Interviewer: The target is the nonstructural protein from an unclassified member of the Microviridae, possibly only one domain of it. What are the two starting sequences?

Designer: Both are numbered sequentially along the chain.
Target: MTQRAVLAVFDSAVQAYGQPIFVAHVGAGVRSFQDEVQRPAQDNSLHMHSEDYHLSHIADYDEETGAFTVPREGVRVLIRGKDVPKKEHQA
Starting nanobody, the first template: QVQLVESGGGLVQPGGSLRLSCAASRSISWFDPVGWYRQAPGKERESVASHQGPSPPEYADSVKGRFTISRDNAKNTVYLQMNSLKPEDTAVYYCTTKDWRSGEESWGQGTQVTVSS

Modelled complex:
């Protein structure tokens, strides 16, 4: 509980990560990424251009020391936008 | 480029409650940080509450347990529920968002909250 995972969304169209996101567990970030990819809106780029995005685990942050470290499993892609299930025409 | 419009301010007695709303001109991403700031006359603007998607909301010590930030992304609206209001909560309250991609900030014009007997 003294460590938080640091996640970020990569945009391949501009070859850059967005703002860092601090979470207690990577699973919370993955769920939120899936929800955002699945949220229909014309101005939601994660939905409209999901193939351009992926969510990565980029660091761990120790709340007691202020230290950022390499994640135990290394910097890695958690989920790609193109692999999020679509929810179109479900109802 | 997001336009934000606050509403719900007004005059309320100590101990009362108000709910502020902040309507955005376009959809707010789960990853966009959102927040509320306030500025009392003659004082510097201070952060009151903030929230970003999967992270827990954060609050100024002076409002913890009394104020709750929330949002409804389907309605492009951010809320601040203010309970147990005190005269020192009197201020103009501003809604903010930040683009999760670029970091570009947007601010509303503010809504006046006055806590007075």
């Amino acid at each position: 509980m003294t460590q938080r995972a640091v996640l970020a969304v990569f945009d391949s169209a501009v070859q850059a990560y967005g703002q860092p996101i601090f979470v207690a567990h990577v699973g919370a970030g993955v769920r939120s990424f899936q929800d955002e990819v699945q949220r229909p809106a014309q101005d939601n780029s994660l939905h409209m251009h999901s193939e351009d995005y992926h969510l990565s685990h980029i660091a761990d942050y120790d709340e007691e020391t202020g230290a950022f470290t390499v994640p135990r499993e290394g910097v890695r892609v958690l989920i790609r936008g193109k692999d999020v299930p679509k929810k179109e025409h479900q109802a | 480029q997001v336009q934000l419009v606050e509403s719900g301010g007004g005059l309320v007695q100590p101990g009362g409650s108000l709910r502020l709303s902040c309507a955005a001109s376009r959809s707010i991403s789960w990853f966009d940080p959102v927040g509320w700031y306030r500025q009392a006359p003659g004082k510097e603007r201070e952060s009151v509450a903030s929230h970003q998607g999967p992270s827990p909301p954060e609050y100024a010590d002076s409002v913890k347990g009394r104020f709750t930030i929330s949002r409804d992304n389907a309605k492009n609206t951010v809320y601040l529920q203010m309970n147990s209001l005190k005269p020192e909560d009197t201020a103009v309250y501003y809604c903010t968002t930040k683009d999760w991609r670029s970091g570009e900030e947007s601010w509303g014009q503010g809504t006046q909250v006055t806590v007075s007997s």
Every structure and effect discussed here is computed by a model, plausible but never measured.

Interviewer: First, S29N in CDR1. What does this substitution do to affinity?

Designer: No discernible effect on predicted affinity, so the template stays. S29 hydrogen-bonds to the target's E36; N29 lies against E36 instead. Both side chains are small, polar and uncharged, which probably explains why either is tolerated beside an acid.

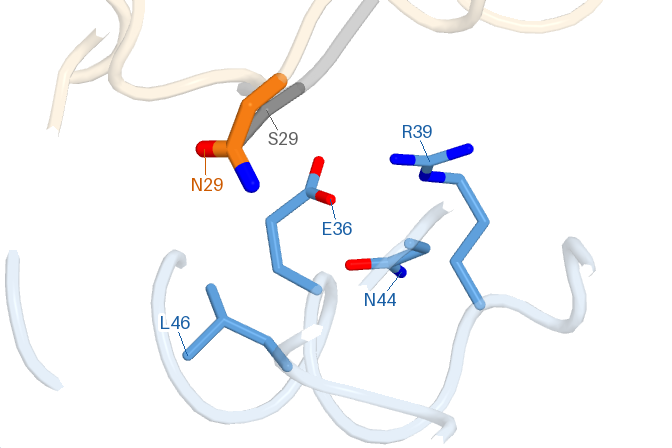
The S29N substitution near target residues E36, R39, N44 and L46, with the old side chain in gray, the new one in orange and the target's residues in blue. Each close-up shows one of several predicted models, with close polar atoms joined by dashes; the text follows the consensus of the predictions, so the two can differ.

Interviewer: Next, a double mutant, S29D/P54V, with P54 in CDR2. Does it help or harm binding?

Designer: It harms it, by the model's estimate, and the template stays. S29 bonds to the target's E36, while P54 rests on the target's I21, V23, A28 and S32. The mutant's placement is too uncertain to read new contacts from. An aspartate facing E36 would likely be repelled, but the pair can't be separated.

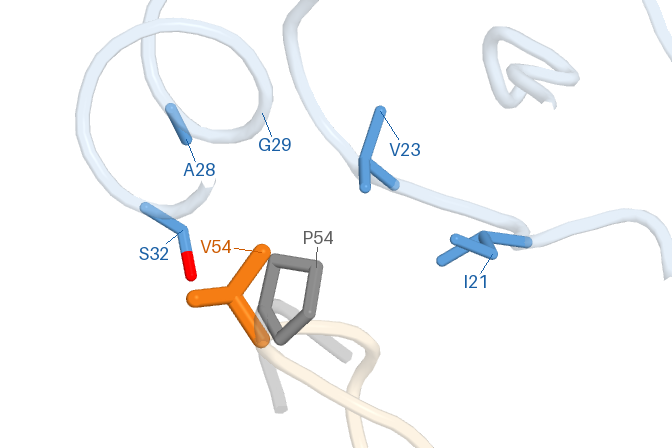
The P54V substitution beside target residues I21, V23, A28, G29 and S32.

Interviewer: Now S29N/W30V, both in CDR1. Does the pair tend to improve or spoil binding?

Designer: It tends to improve it, and by a large predicted margin, so this mutant becomes the template. N29 now both hydrogen-bonds to the target's E36 and lies against it. W30 touched E36; V30 keeps that contact and the backbone hydrogen bond to E36, and adds contact with the target's S32. A compact side chain may simply fit better here. S29N alone was neutral, but the two could still be acting together.

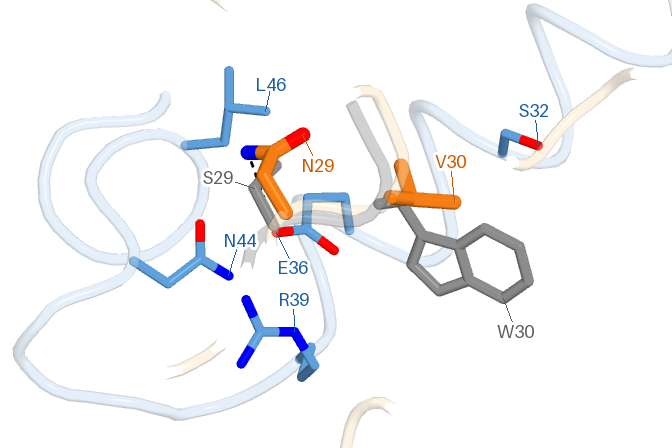
The S29N and W30V substitutions near target residues S32, E36, R39, N44 and L46.

Interviewer: From that template, V30A/Q52A, the second in CDR2. What happens to affinity?

Designer: Predicted affinity decreases sharply, and the template stays. A30 keeps its contact and backbone hydrogen bond with the target's E36 but no longer reaches the target's S32. Residue 52 only grazes the target's I21 either way. Alanine is probably too small to fill valine's place, though the double change leaves that unproven.

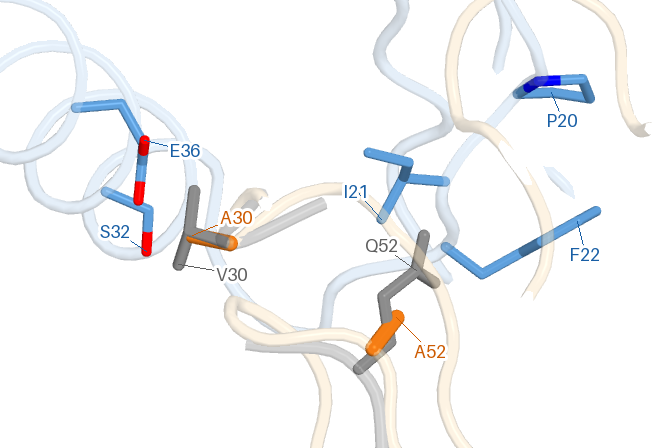
The V30A and Q52A substitutions near target residues P20, I21, F22, S32 and E36.

Interviewer: R101K, in CDR3. Does it help or harm?

Designer: Neither, really, in the predictions; the template stays. R101 forms a salt bridge with the target's D11, hydrogen bonds to the target's S45 and Y53, and a backbone hydrogen bond to the target's Q19. K101 keeps the salt bridge and the Y53 bond. The retained positive charge is the likely reason little changes.

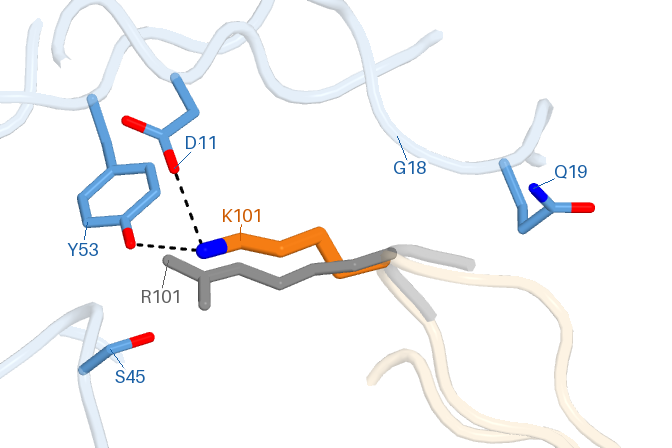
The R101K substitution near target residues D11, G18, Q19, S45 and Y53.

Interviewer: And R101V at the same position: does it tend to improve or spoil binding?

Designer: It tends to spoil it, with a large predicted loss, so R101 stays in the template. V101 retains only the backbone hydrogen bond to the target's Q19. The salt bridge to D11 and the bonds to S45 and Y53 are gone. An uncharged, greasy side chain presumably can't satisfy the acidic D11.

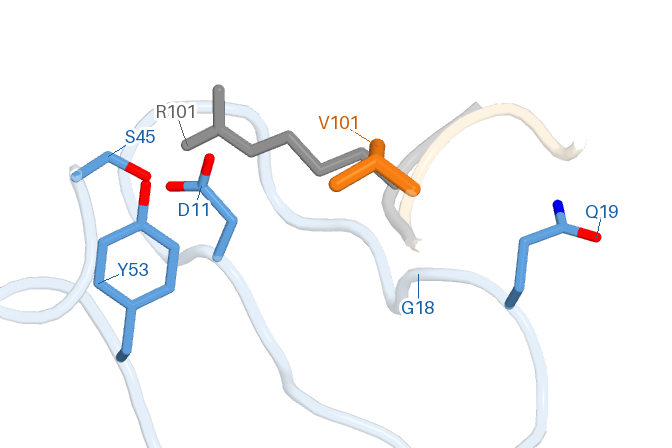
The R101V substitution near target residues D11, G18, Q19, S45 and Y53.

Interviewer: F31G/R101S, joining CDR1 and CDR3. What is the effect on affinity?

Designer: Affinity decreases greatly in the model, and the template is unchanged. F31 sits among the target's V9, I21, S32, F33 and L46, and R101 holds D11. The mutant has no reliable modelled placement. Glycine offers no side chain to fill a greasy pocket and serine no charge for D11, so both changes plausibly hurt.

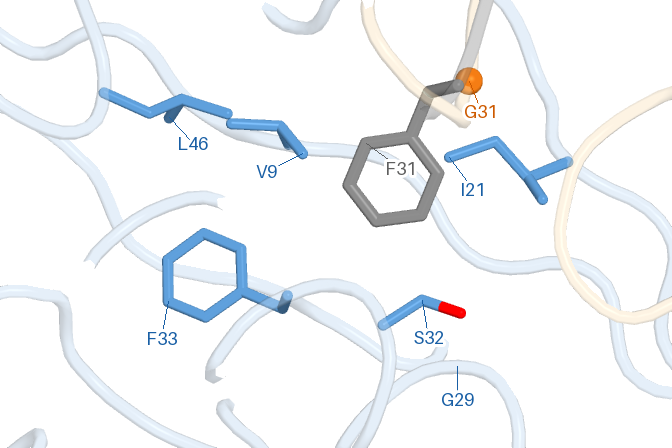
The F31G substitution, laid onto the earlier design's pose, near target residues V9, I21, G29, S32, F33 and L46.

Interviewer: S27D/I28L, both in CDR1. Help or harm?

Designer: Harm, according to the predictions; the template stays. S27 hydrogen-bonds to the target's R39 and D43, with a second bond to D43 from its backbone. D27 gains a salt bridge with R39 but brings a negative charge close to D43, a likely penalty. Residue 28 merely skims R39 before and after.

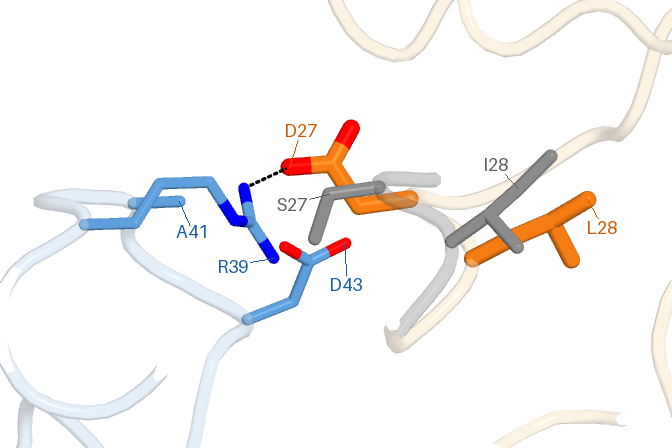
The S27D and I28L substitutions near target residues R39, A41 and D43.

Interviewer: S27G/F31L. Does this pair tend to improve or spoil binding?

Designer: It tends to spoil it, badly, in the model, so the template holds. G27 keeps just its backbone hydrogen bond to the target's D43. L31 touches only the target's I21, where F31 also met V9, S32, F33 and L46. Leucine lacks the flat aromatic ring that probably suits this pocket, but the two losses can't be weighed apart.

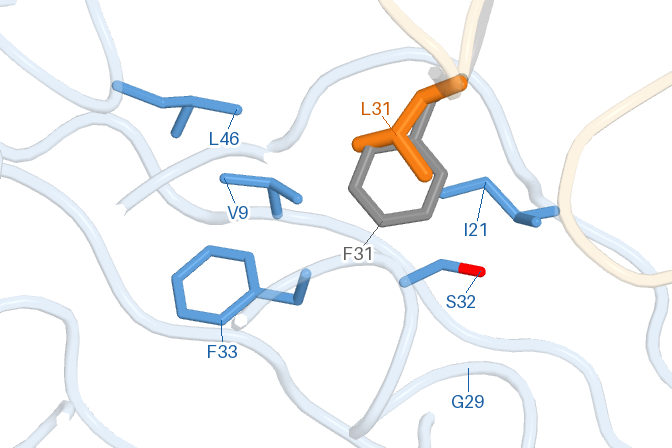
The F31L substitution near target residues V9, I21, G29, S32, F33 and L46.

Interviewer: G103L, in CDR3. What does it do to affinity?

Designer: Predicted affinity decreases strongly, and the template keeps its glycine. G103 only just meets the target's Q19, whereas L103 rests firmly on it. The contacts therefore don't explain the loss. Perhaps the added bulk strains the loop.

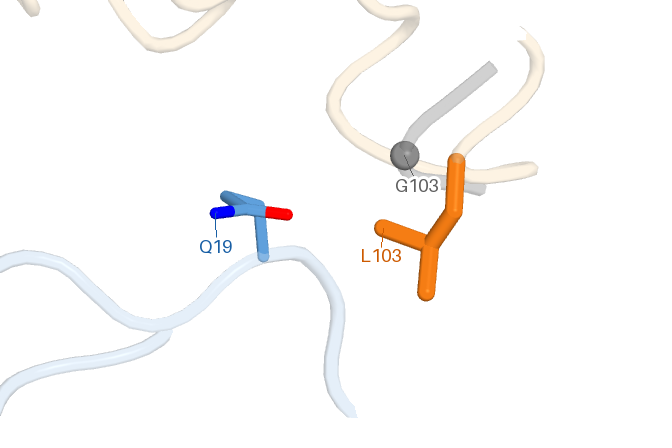
The G103L substitution beside target residue Q19.

Interviewer: G53L/D99H, in CDR2 and CDR3. Does it help or harm?

Designer: It harms predicted binding, and the template stays. Both residues are peripheral: position 53 skims the target's S32, and position 99 its Q19. The visible losses are next door, where P54 lets go of the target's G29 and S32, and R101 of its S45. Leucine's bulk may disturb P54, but the histidine could contribute too.

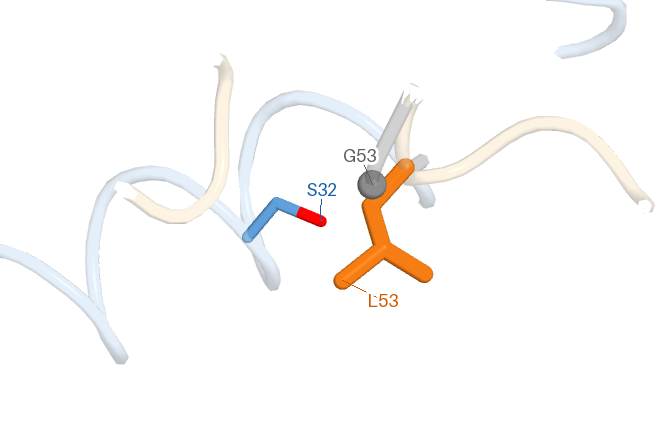
The G53L substitution near target residue S32.

Interviewer: P54V/R101Q. Does this mutant tend to improve or spoil binding?

Designer: It tends to spoil it, with a large expected loss; the template is kept. P54 lies across the target's V23, A28, G29 and S32, but V54 reaches only V23. Q101 hydrogen-bonds to the target's D11 without a salt bridge. Losing the positive charge probably matters, with the proline's share unresolved.

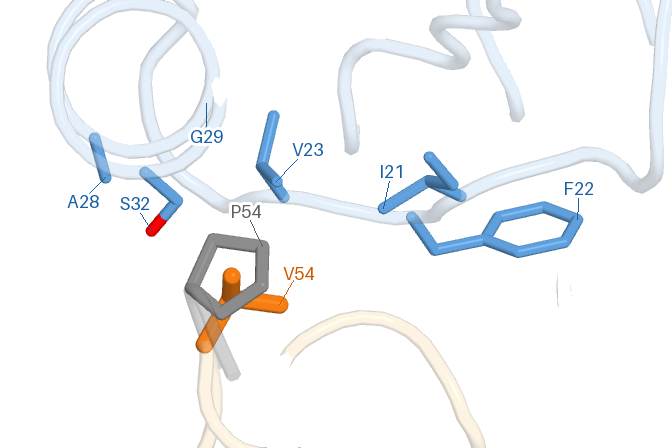
The P54V substitution near target residues I21, F22, V23, A28, G29 and S32.

Interviewer: S55N, in CDR2. What is the effect on affinity?

Designer: Predicted affinity increases, plainly though not dramatically, and S55N joins the template. S55 hydrogen-bonds to the backbone of the target's F22, and N55 does the same. The listed contacts don't account for the gain; asparagine's larger polar side chain may simply fill the site better.

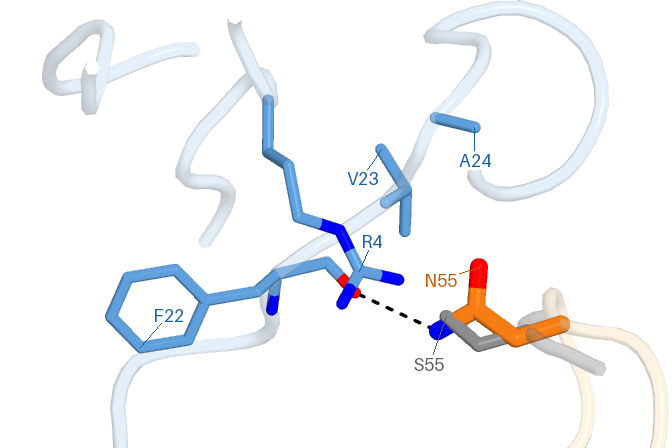
The S55N substitution near target residues R4, F22, V23 and A24.

Interviewer: On the updated template, G53N. Help or harm?

Designer: Neither, really, by prediction; the template stays. N53 lightly touches the target's I21 as well as S32, while neighbouring P54 loses its contact with S32. Position 53 is at the edge, so a small polar residue probably matters little.

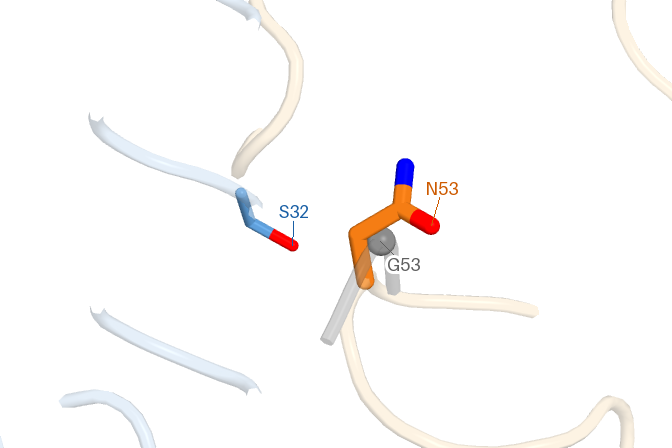
The G53N substitution beside target residue S32.

Interviewer: I28L/F31Y, in CDR1. Does it tend to improve or spoil binding?

Designer: It tends to spoil it, severely, in the model, and the template is unchanged. Y31 keeps F31's contacts with the target's V9, I21, S32 and F33, and adds hydrogen bonds to the backbones of G29 and F33. Elsewhere, W100 leaves the target's G18 and R101 loses its salt bridge with D11. The tyrosine's extra polar group may shift the binder, though L28 changes too.

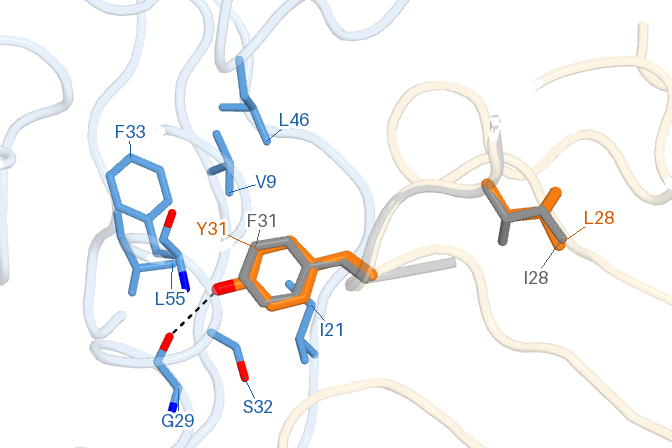
The I28L and F31Y substitutions near target residues V9, I21, G29, S32, F33, L46 and L55.

Interviewer: S27F/N55D. What happens to affinity?

Designer: Affinity decreases in the predictions, and the template stays. F27 spreads over the target's E36, R39, A41, D43 and N44, and D55 gains a salt bridge with the target's R4. Yet D55 gives up the F22 backbone bond, and V30 loses its contacts with S32 and E36. New contacts perhaps cost better ones; which substitution is responsible is unclear.

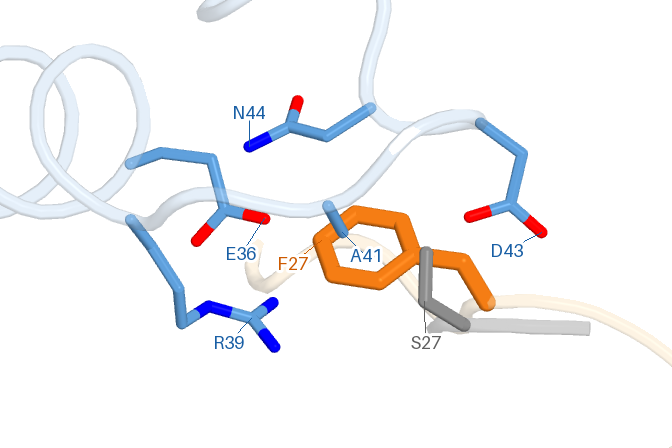
The S27F substitution near target residues E36, R39, A41, D43 and N44.

Interviewer: N29R/W100M, in CDR1 and CDR3. Help or harm?

Designer: Considerable harm, as modelled, so the template stays. R29 loses the hydrogen bond to the target's E36. M100 keeps W100's backbone bond to the target's Q19 but leaves V9, G18, L46 and Y53. R101's salt bridge with D11 also disappears. Methionine likely can't replace the broad aromatic surface, though R29 may share the blame.

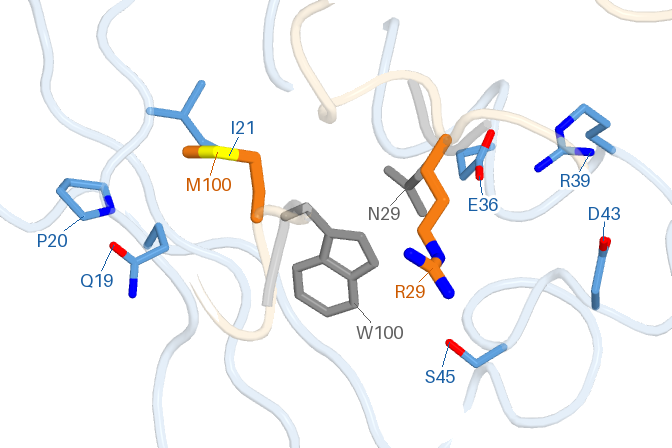
The N29R and W100M substitutions near target residues Q19, P20, I21, E36, R39, D43 and S45.

Interviewer: V30W alone. Does it tend to improve or spoil binding?

Designer: It tends to spoil it, by a large predicted margin, and V30 stays. W30 keeps the backbone hydrogen bond to the target's E36 but loses valine's contacts with S32 and E36. Tryptophan is probably too bulky here. This single change supports valine as a major part of the earlier S29N/W30V gain.

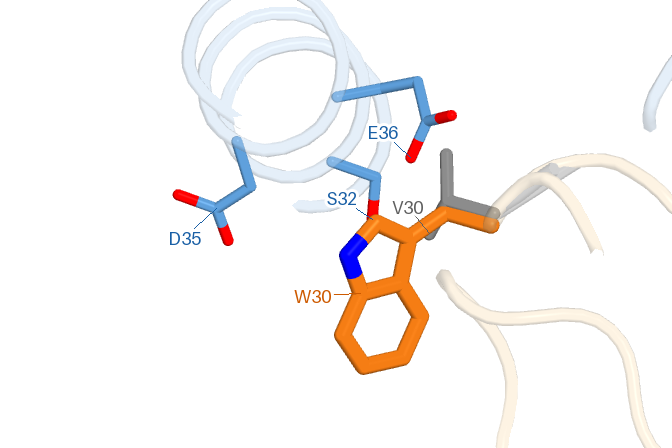
The V30W substitution near target residues S32, D35 and E36.

Interviewer: Which sequence stands at the end?

Designer: The template carrying S29N, W30V and S55N, predicted to bind far better than the starting nanobody.
Final design: QVQLVESGGGLVQPGGSLRLSCAASRSINVFDPVGWYRQAPGKERESVASHQGPNPPEYADSVKGRFTISRDNAKNTVYLQMNSLKPEDTAVYYCTTKDWRSGEESWGQGTQVTVSS

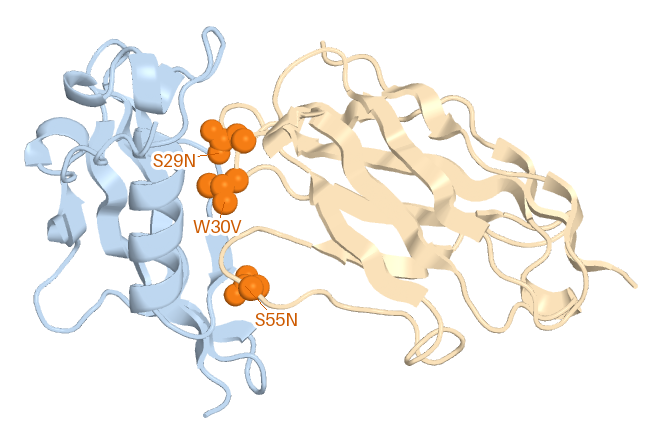
The whole final complex, with the target in pale blue, the binder in pale orange and the side chains that differ from the start as orange spheres.

Interviewer: So what does this target want from a binder?

Designer: The predictions favor a positive charge at binder position 101, facing the target's D11: lysine matches arginine, while every uncharged replacement comes with a large loss. They favor valine at 30, with tryptophan too large and alanine, tested only alongside Q52A, apparently too small. At 29, small and polar works beside E36; avoid charge there, though both charged versions came with other changes.

Keep phenylalanine at 31, tryptophan at 100 and proline at 54 for the greasy surface around V9, I21, V23 and L46. Their replacements all did worse, but always in pairs, so that advice is less certain. The same doubt covers serine at 27, near R39 and D43. Asparagine at 55 is favored over serine, for reasons the contacts don't show. Glycine at 103 should stay, and position 53 tolerates asparagine but offers no gain. Above all, an added contact isn't automatically a better binder: L103, Y31 and F27 all gained some in mutants predicted to be worse.